The starting design is a 125-residue nanobody that sits against an Asp23/Gls24 family envelope stress response protein from Pseudonocardiaceae, possibly a single domain of it. All structures and binding changes described here are a computational model's predictions, not observations.

Target sequence: MPTTDRSPTEQLSEHIGDAVRGHPAVLRAHGGAFGEIASHLPGRQVTGVRVAEDGAVEIGVVALLDRPLPETAAELRDLVREAAGPVPVHITIAEVELPGDVQEDR

Starting nanobody: QVQLVESGGGSVQAGGSLRLSCAASGYINSVLAYGWFRQAPGKEREGVAALDLINEQTYYADSVKGRFTVSLDNAKNTVYLQMNSLKPEDTALYYCAARTKNSDRLLSPSSYGYWGQGTQVTVSA

Modelled complex:
Amino acid sequence: MPTTDRSPTEQLSEHIGDAVRGHPAVLRAHGGAFGEIASHLPGRQVTGVRVAEDGAVEIGVVALLDRPLPETAAELRDLVREAAGPVPVHITIAEVELPGDVQEDR
Amino acid sequence: QVQLVESGGGSVQAGGSLRLSCAASGYINSVLAYGWFRQAPGKEREGVAALDLINEQTYYADSVKGRFTVSLDNAKNTVYLQMNSLKPEDTALYYCAARTKNSDRLLSPSSYGYWGQGTQVTVSA
């Protein structure tokens, strides 16, 4: 009988991913140039979230360019820290899209 | 479409200080980092200092650590390079640069797409 108990790290990766995807300037998660920004869970993957062994969190996103990207980054950092505590956070804005060019293709 | 205008260069004796300014305008919402670079006659352009706006980190060449400080005034969209304890070896044309594409090499000139015209710094012995 398989256990449904997720490890604290697996729950954290999913929680961070949900928080980040909920930000209005995040169009979608992004795994980095080589797919390196991801959390590998049993039977699936959380793209755009990597939790390192030392607790540092890396986030990858495609962002809407509707205001200065550093402001969006600061808000994302706050969301991650609400979910994960006072850990170092690194944000990769891998791609940007202008408000008039946003497409629904996920 | 980022425009960068440097100012604050000049001549100073060794041990002195200068503060360079770089006024940024245009589509600056997309800027991910600002960098300061320098080029002495007969040498390649080299990274001096950089400010990662996304991750709020600063980077410095070993030759300037502890002497130079990069900063940004968000209200004026102006990047500064405070240069203290200047040496004759710091004599160069100093450039401000901006990057709008992601890269892991913040002190590499090739990772920056927008450049100012440069301001001359001359440090006499």

Numbering is sequential along each chain, rather than by an antibody scheme. The nanobody's CDR2 residues L53, I54 and N55 rest against a target helix (L69, P70, A73, R77) and strand (H90, I91, I93). In CDR1, N29 lies against target R67 and P68 and forms a backbone-to-backbone hydrogen bond with L69. Each mutant is compared with the parent sequence, the best design so far.

## Mutant 1

Binder I54 packs against target L69, P70, A73, I91 and I93, and its backbone hydrogen-bonds to R77. What does I54F do?

Result: Predicted affinity decreases sharply, and the model finds no reliable pose. The ring may be too bulky for the space between helix and strand.

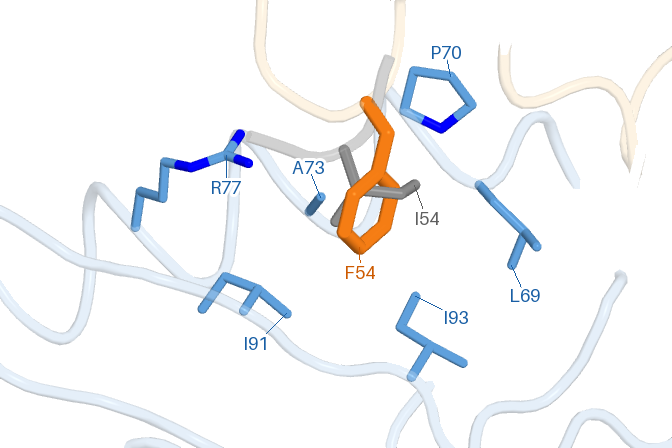
I54F (old side chain gray, new orange) with target L69, P70, A73, R77, I91 and I93 (blue). The close-ups each come from a single predicted structure, whose polar contacts are dashed; the discussion ignores those that don't recur across predictions.

## Mutant 2

How does L53F fare, putting a ring where the binder's leucine rests on target P70?

Result: It is a far poorer predicted binder, with no dependable placement. Aromatic rings often stack well on proline, but this spot may lack the room.

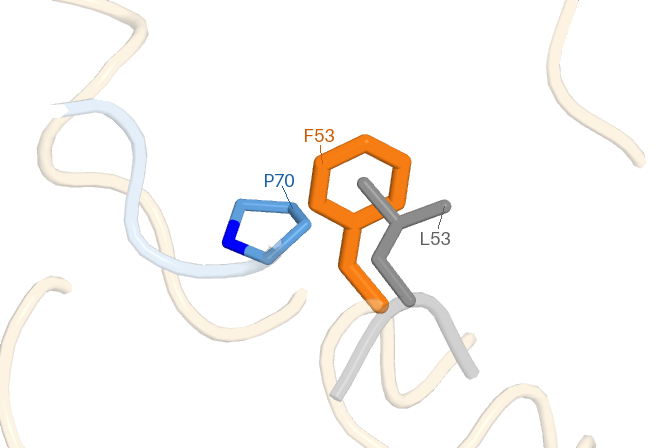
L53F beside target P70.

## Mutant 3

What if I54T puts a smaller, polar residue into the binder's hydrophobic contact with target L69, I91 and I93?

Result: The predicted loss is large and the pose uncertain. Threonine keeps the branching but would fill less space and bury a hydroxyl. Together with I54F, this suggests that both size and hydrophobicity matter.

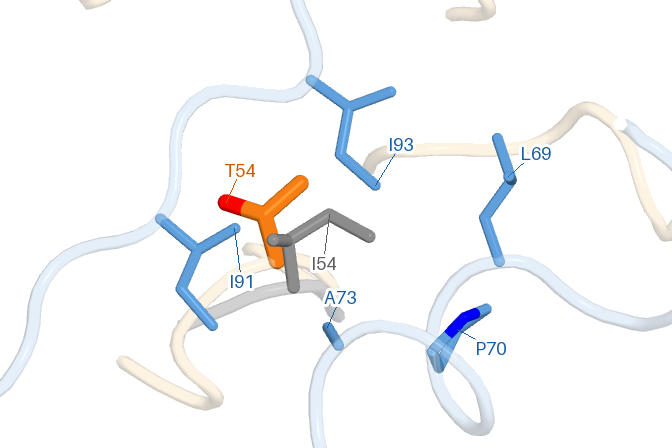
I54T, laid onto the parent's pose, with target L69, P70, A73, I91 and I93.

## Mutant 4

Binder N55 hydrogen-bonds to target R77, H90 and the backbone of I91, and also packs against H90. What follows from N55P?

Result: The mutant is far inferior by the score and cannot be placed with confidence. Proline has no hydrogen-bonding side chain and may also distort the loop.

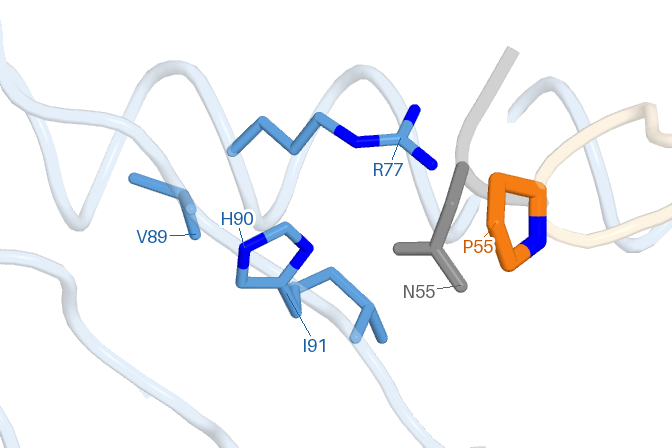
N55P with target R77, V89, H90 and I91.

## Mutant 5

In CDR3, binder N102 only grazes target T92 and I93. What is the effect of N102L?

Result: Predicted affinity decreases steeply, and no convincing pose remains. Such light contacts do not explain so large a change.

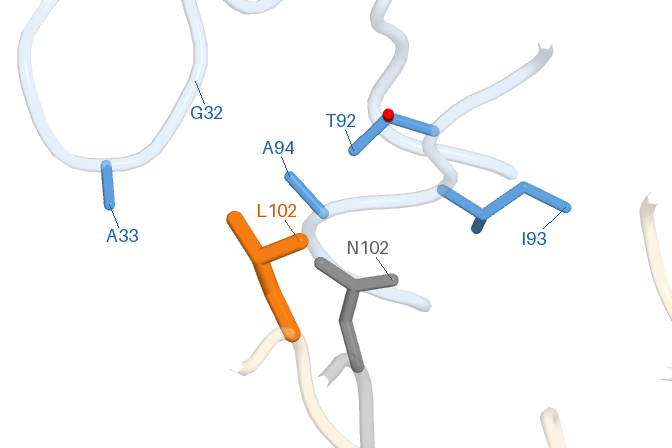
N102L with target G32, A33, T92, I93 and A94.

## Mutant 6

N55L keeps roughly the shape of the binder asparagine that bonds to target R77, H90 and I91, but makes it nonpolar. How does it compare?

Result: This is a large predicted loss, without a trustworthy pose. Shape alone seems insufficient, probably because leucine leaves those polar partners unsatisfied.

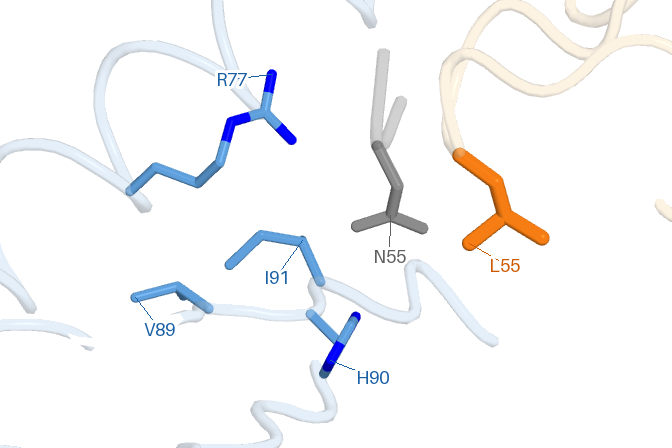
N55L near target R77, V89, H90 and I91.

## Mutant 7

What about N55E, which brings a negative charge to the binder's contact with target R77, H90 and I91?

Result: It is a poorer predicted binder, though less drastically so than N55P or N55L, and its pose is unresolved. Glutamate could pair with arginine, but it is longer than asparagine and cannot donate a hydrogen bond to the target's backbone.

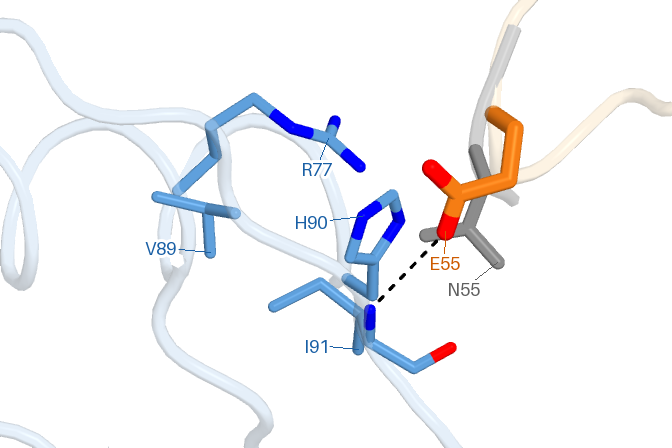
N55E with target R77, V89, H90 and I91.

## Mutant 8

Binder L32, in CDR1, brushes target L69. What happens when L32V shortens it?

Result: Predicted affinity is about unchanged. Valine makes the same faint contact, suggesting that leucine contributes little here. The parent sequence stays.

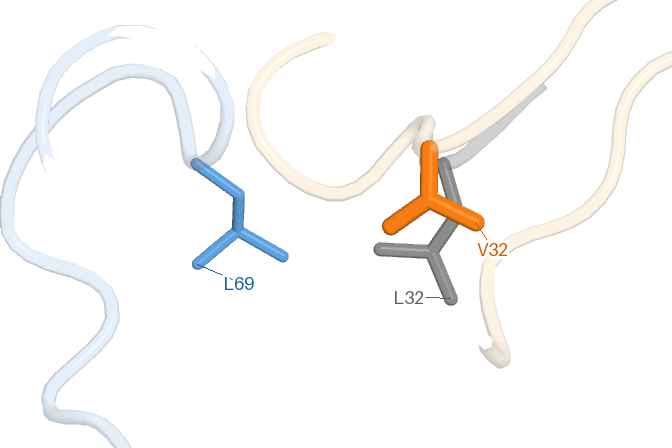
L32V beside target L69.

## Mutant 9

N55T offers target R77, H90 and I91 a hydroxyl in place of the binder's amide. What is the outcome?

Result: Predicted affinity decreases greatly, with no settled pose. Being polar is apparently not enough. All four replacements are consistent with a need for asparagine's reach and its ability to donate and accept hydrogen bonds.

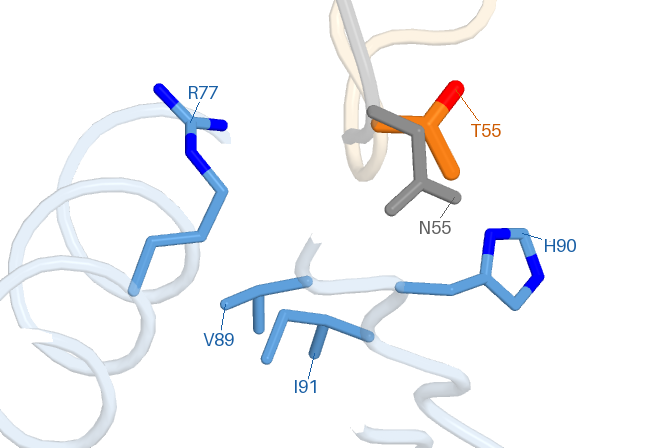
N55T near target R77, V89, H90 and I91.

## Mutant 10

How does the binder's contact with target P70 respond to the double ring of L53W?

Result: The mutant is much inferior by the score and lacks a reliable pose. As with phenylalanine, crowding is a plausible cause.

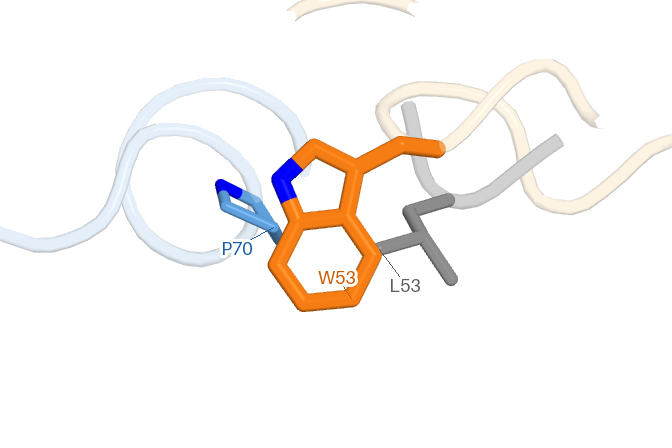
L53W beside target P70.

## Mutant 11

What does L32F do, enlarging the binder leucine that just reaches target L69?

Result: Predicted affinity increases greatly, and this becomes the parent sequence. F32 packs against both L69 and I93, while binder I54 gives up its contacts with target P70 and A73. The ring probably covers hydrophobic surface between helix and strand that leucine and valine are too small to fill.

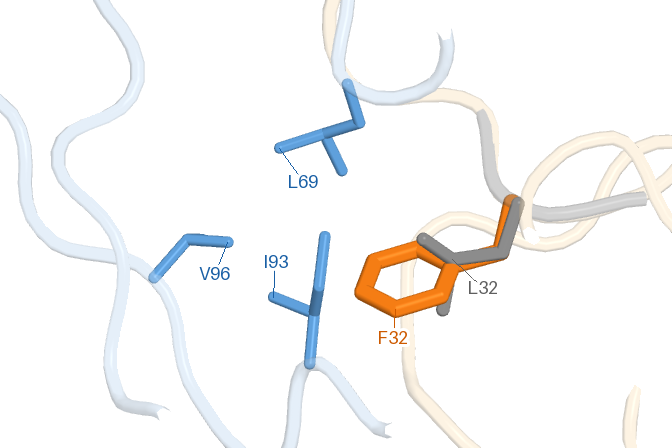
L32F with target L69, I93 and V96.

## Mutant 12

Binder R99, in CDR3, has no consistent contact with the target. Does R99M make a difference?

Result: It is a better predicted binder, and M99 joins F32 in the parent sequence. Methionine makes no lasting contact either, so the interface does not explain the gain. An effect on the loop's shape or charge is possible.

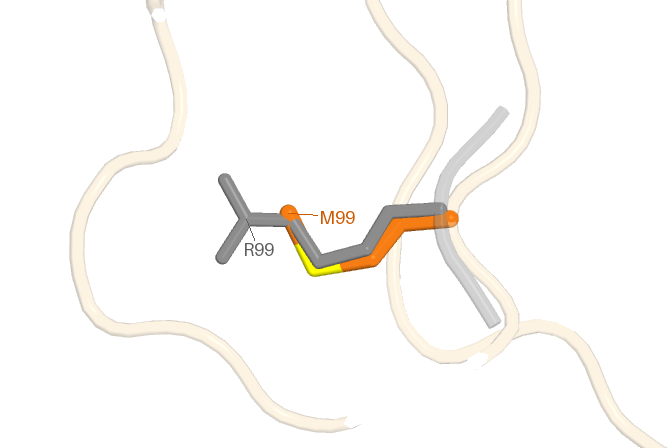
R99M, with no target residue close enough to draw.

## Mutant 13

In the current parent, binder N102 packs against target I93 and A94. What comes of N102F?

Result: There is no clear predicted gain or loss, and the replacement is not kept. F102 touches T92 and A94, apparently trading one contact for another. N102L was made in a different parent, so the two do not establish a side-chain preference.

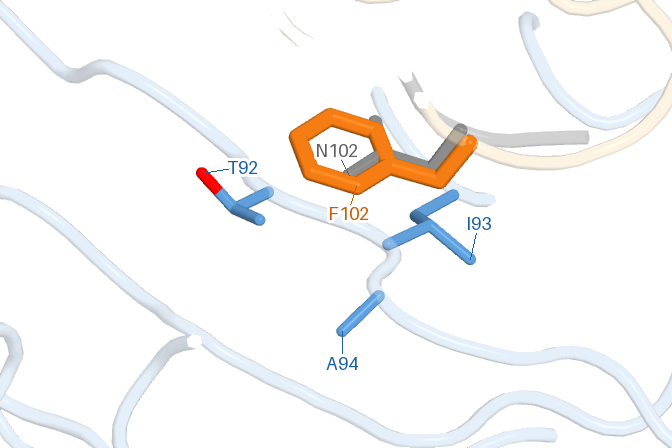
N102F with target T92, I93 and A94.

## Mutant 14

R105E reverses the charge of a binder CDR3 residue that has no regular target partner. How does it fare?

Result: The mutant is level with its parent by the score, so R105 stays. Glutamate also finds no partner, which probably explains why the charge matters little.

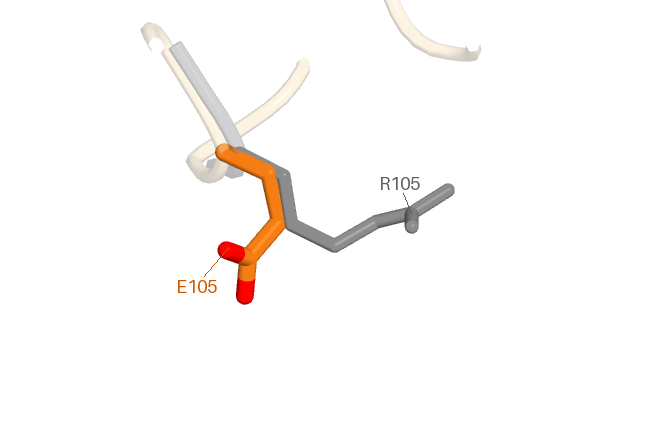
R105E, with no target residue near enough to show.

## Mutant 15

Binder N29 lies against target R67 and P68, with a backbone hydrogen bond to L69. What does N29Y bring?

Result: Predicted affinity barely moves, and N29 is retained. Tyrosine keeps those contacts and adds L65 and D66. The backbone bond, available to either residue, may matter more than extra coverage of this target loop.

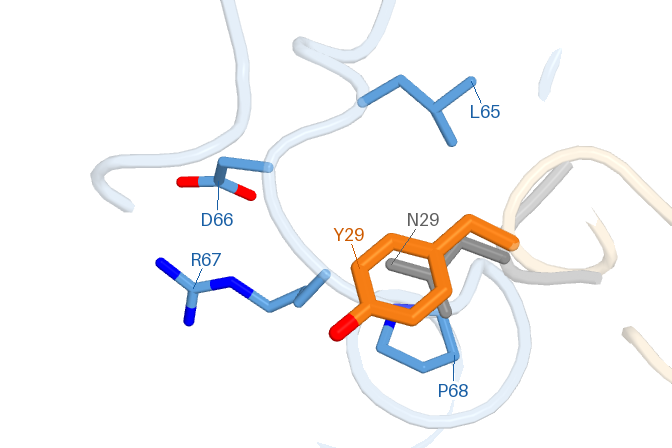
N29Y with target L65, D66, R67 and P68.

## Mutant 16

With F32 and M99 in the binder, what does L53Y do to the leucine's contact with target P70?

Result: The predicted loss is large. Tyrosine still packs against P70, so the contacts alone do not account for it. Three aromatic replacements now point to a position that suits leucine's more compact shape.

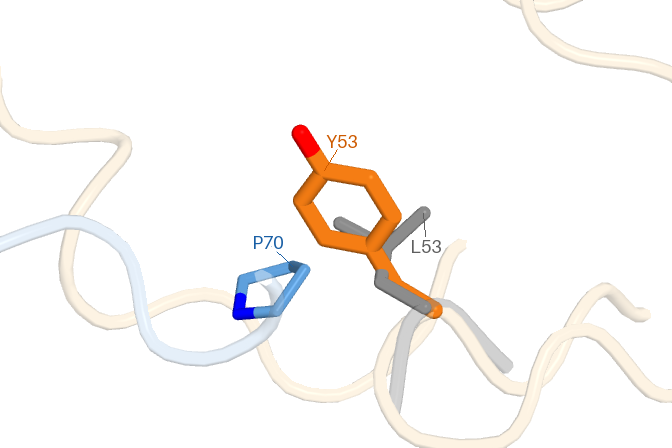
L53Y beside target P70.

## Mutant 17

Binder S30, in CDR1, lightly touches target L65 and L69. What is the effect of S30D?

Result: This is a predicted gain, and D30 is carried forward. It packs against L65, with no salt bridge evident. Aspartate is not an obvious partner for leucine, so it may act by adjusting how CDR1 sits.

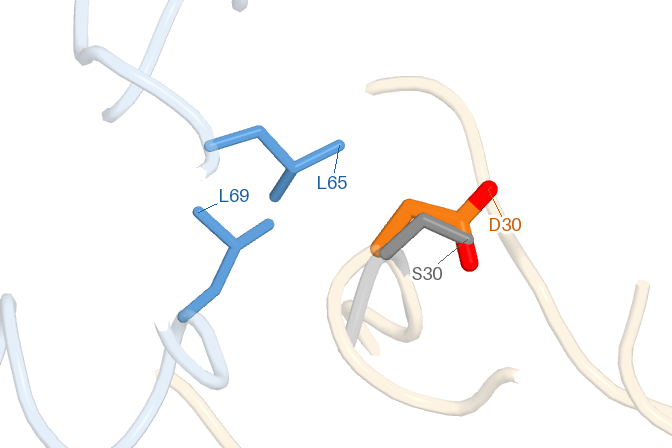
S30D with target L65 and L69.

## What the target wants

The best design carries S30D/L32F/R99M. It is a far better predicted binder than the starting design, and its interface is modelled with confidence.

Final nanobody: QVQLVESGGGSVQAGGSLRLSCAASGYINDVFAYGWFRQAPGKEREGVAALDLINEQTYYADSVKGRFTVSLDNAKNTVYLQMNSLKPEDTALYYCAAMTKNSDRLLSPSSYGYWGQGTQVTVSA

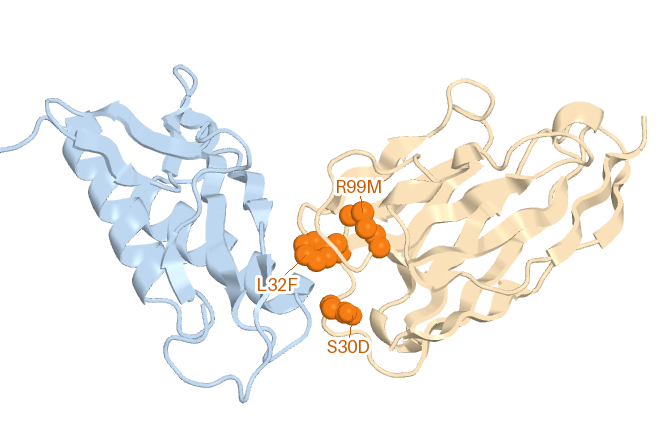
The final complex, with the target pale blue, the binder pale orange and the changed side chains as orange spheres.

The predictions favor hydrophobic coverage of target L69, I91 and I93, supplied by isoleucine at binder position 54 and phenylalanine at 32. Alongside, they favor leucine at 53 against target P70, and asparagine at 55 for hydrogen bonds to target R77 and the I91 backbone.

At the edges, binder Y27, N29 and D30 cover target L65, N29 keeps its backbone bond to L69, and N102 rests on I93 and A94. Aspartate at 30 and methionine at 99 are favored for less certain reasons, while tyrosine at 29, phenylalanine at 102 and glutamate at 105 bring no clear predicted benefit.

The predictions argue against aromatic rings at 53, a bulkier or smaller polar residue at 54, giving up the amide at 55 and, at least in the starting design, leucine at 102. Added bulk helps in the model at 32, where the original side chain scarcely reaches a hydrophobic surface, and hurts in the already well-packed CDR2.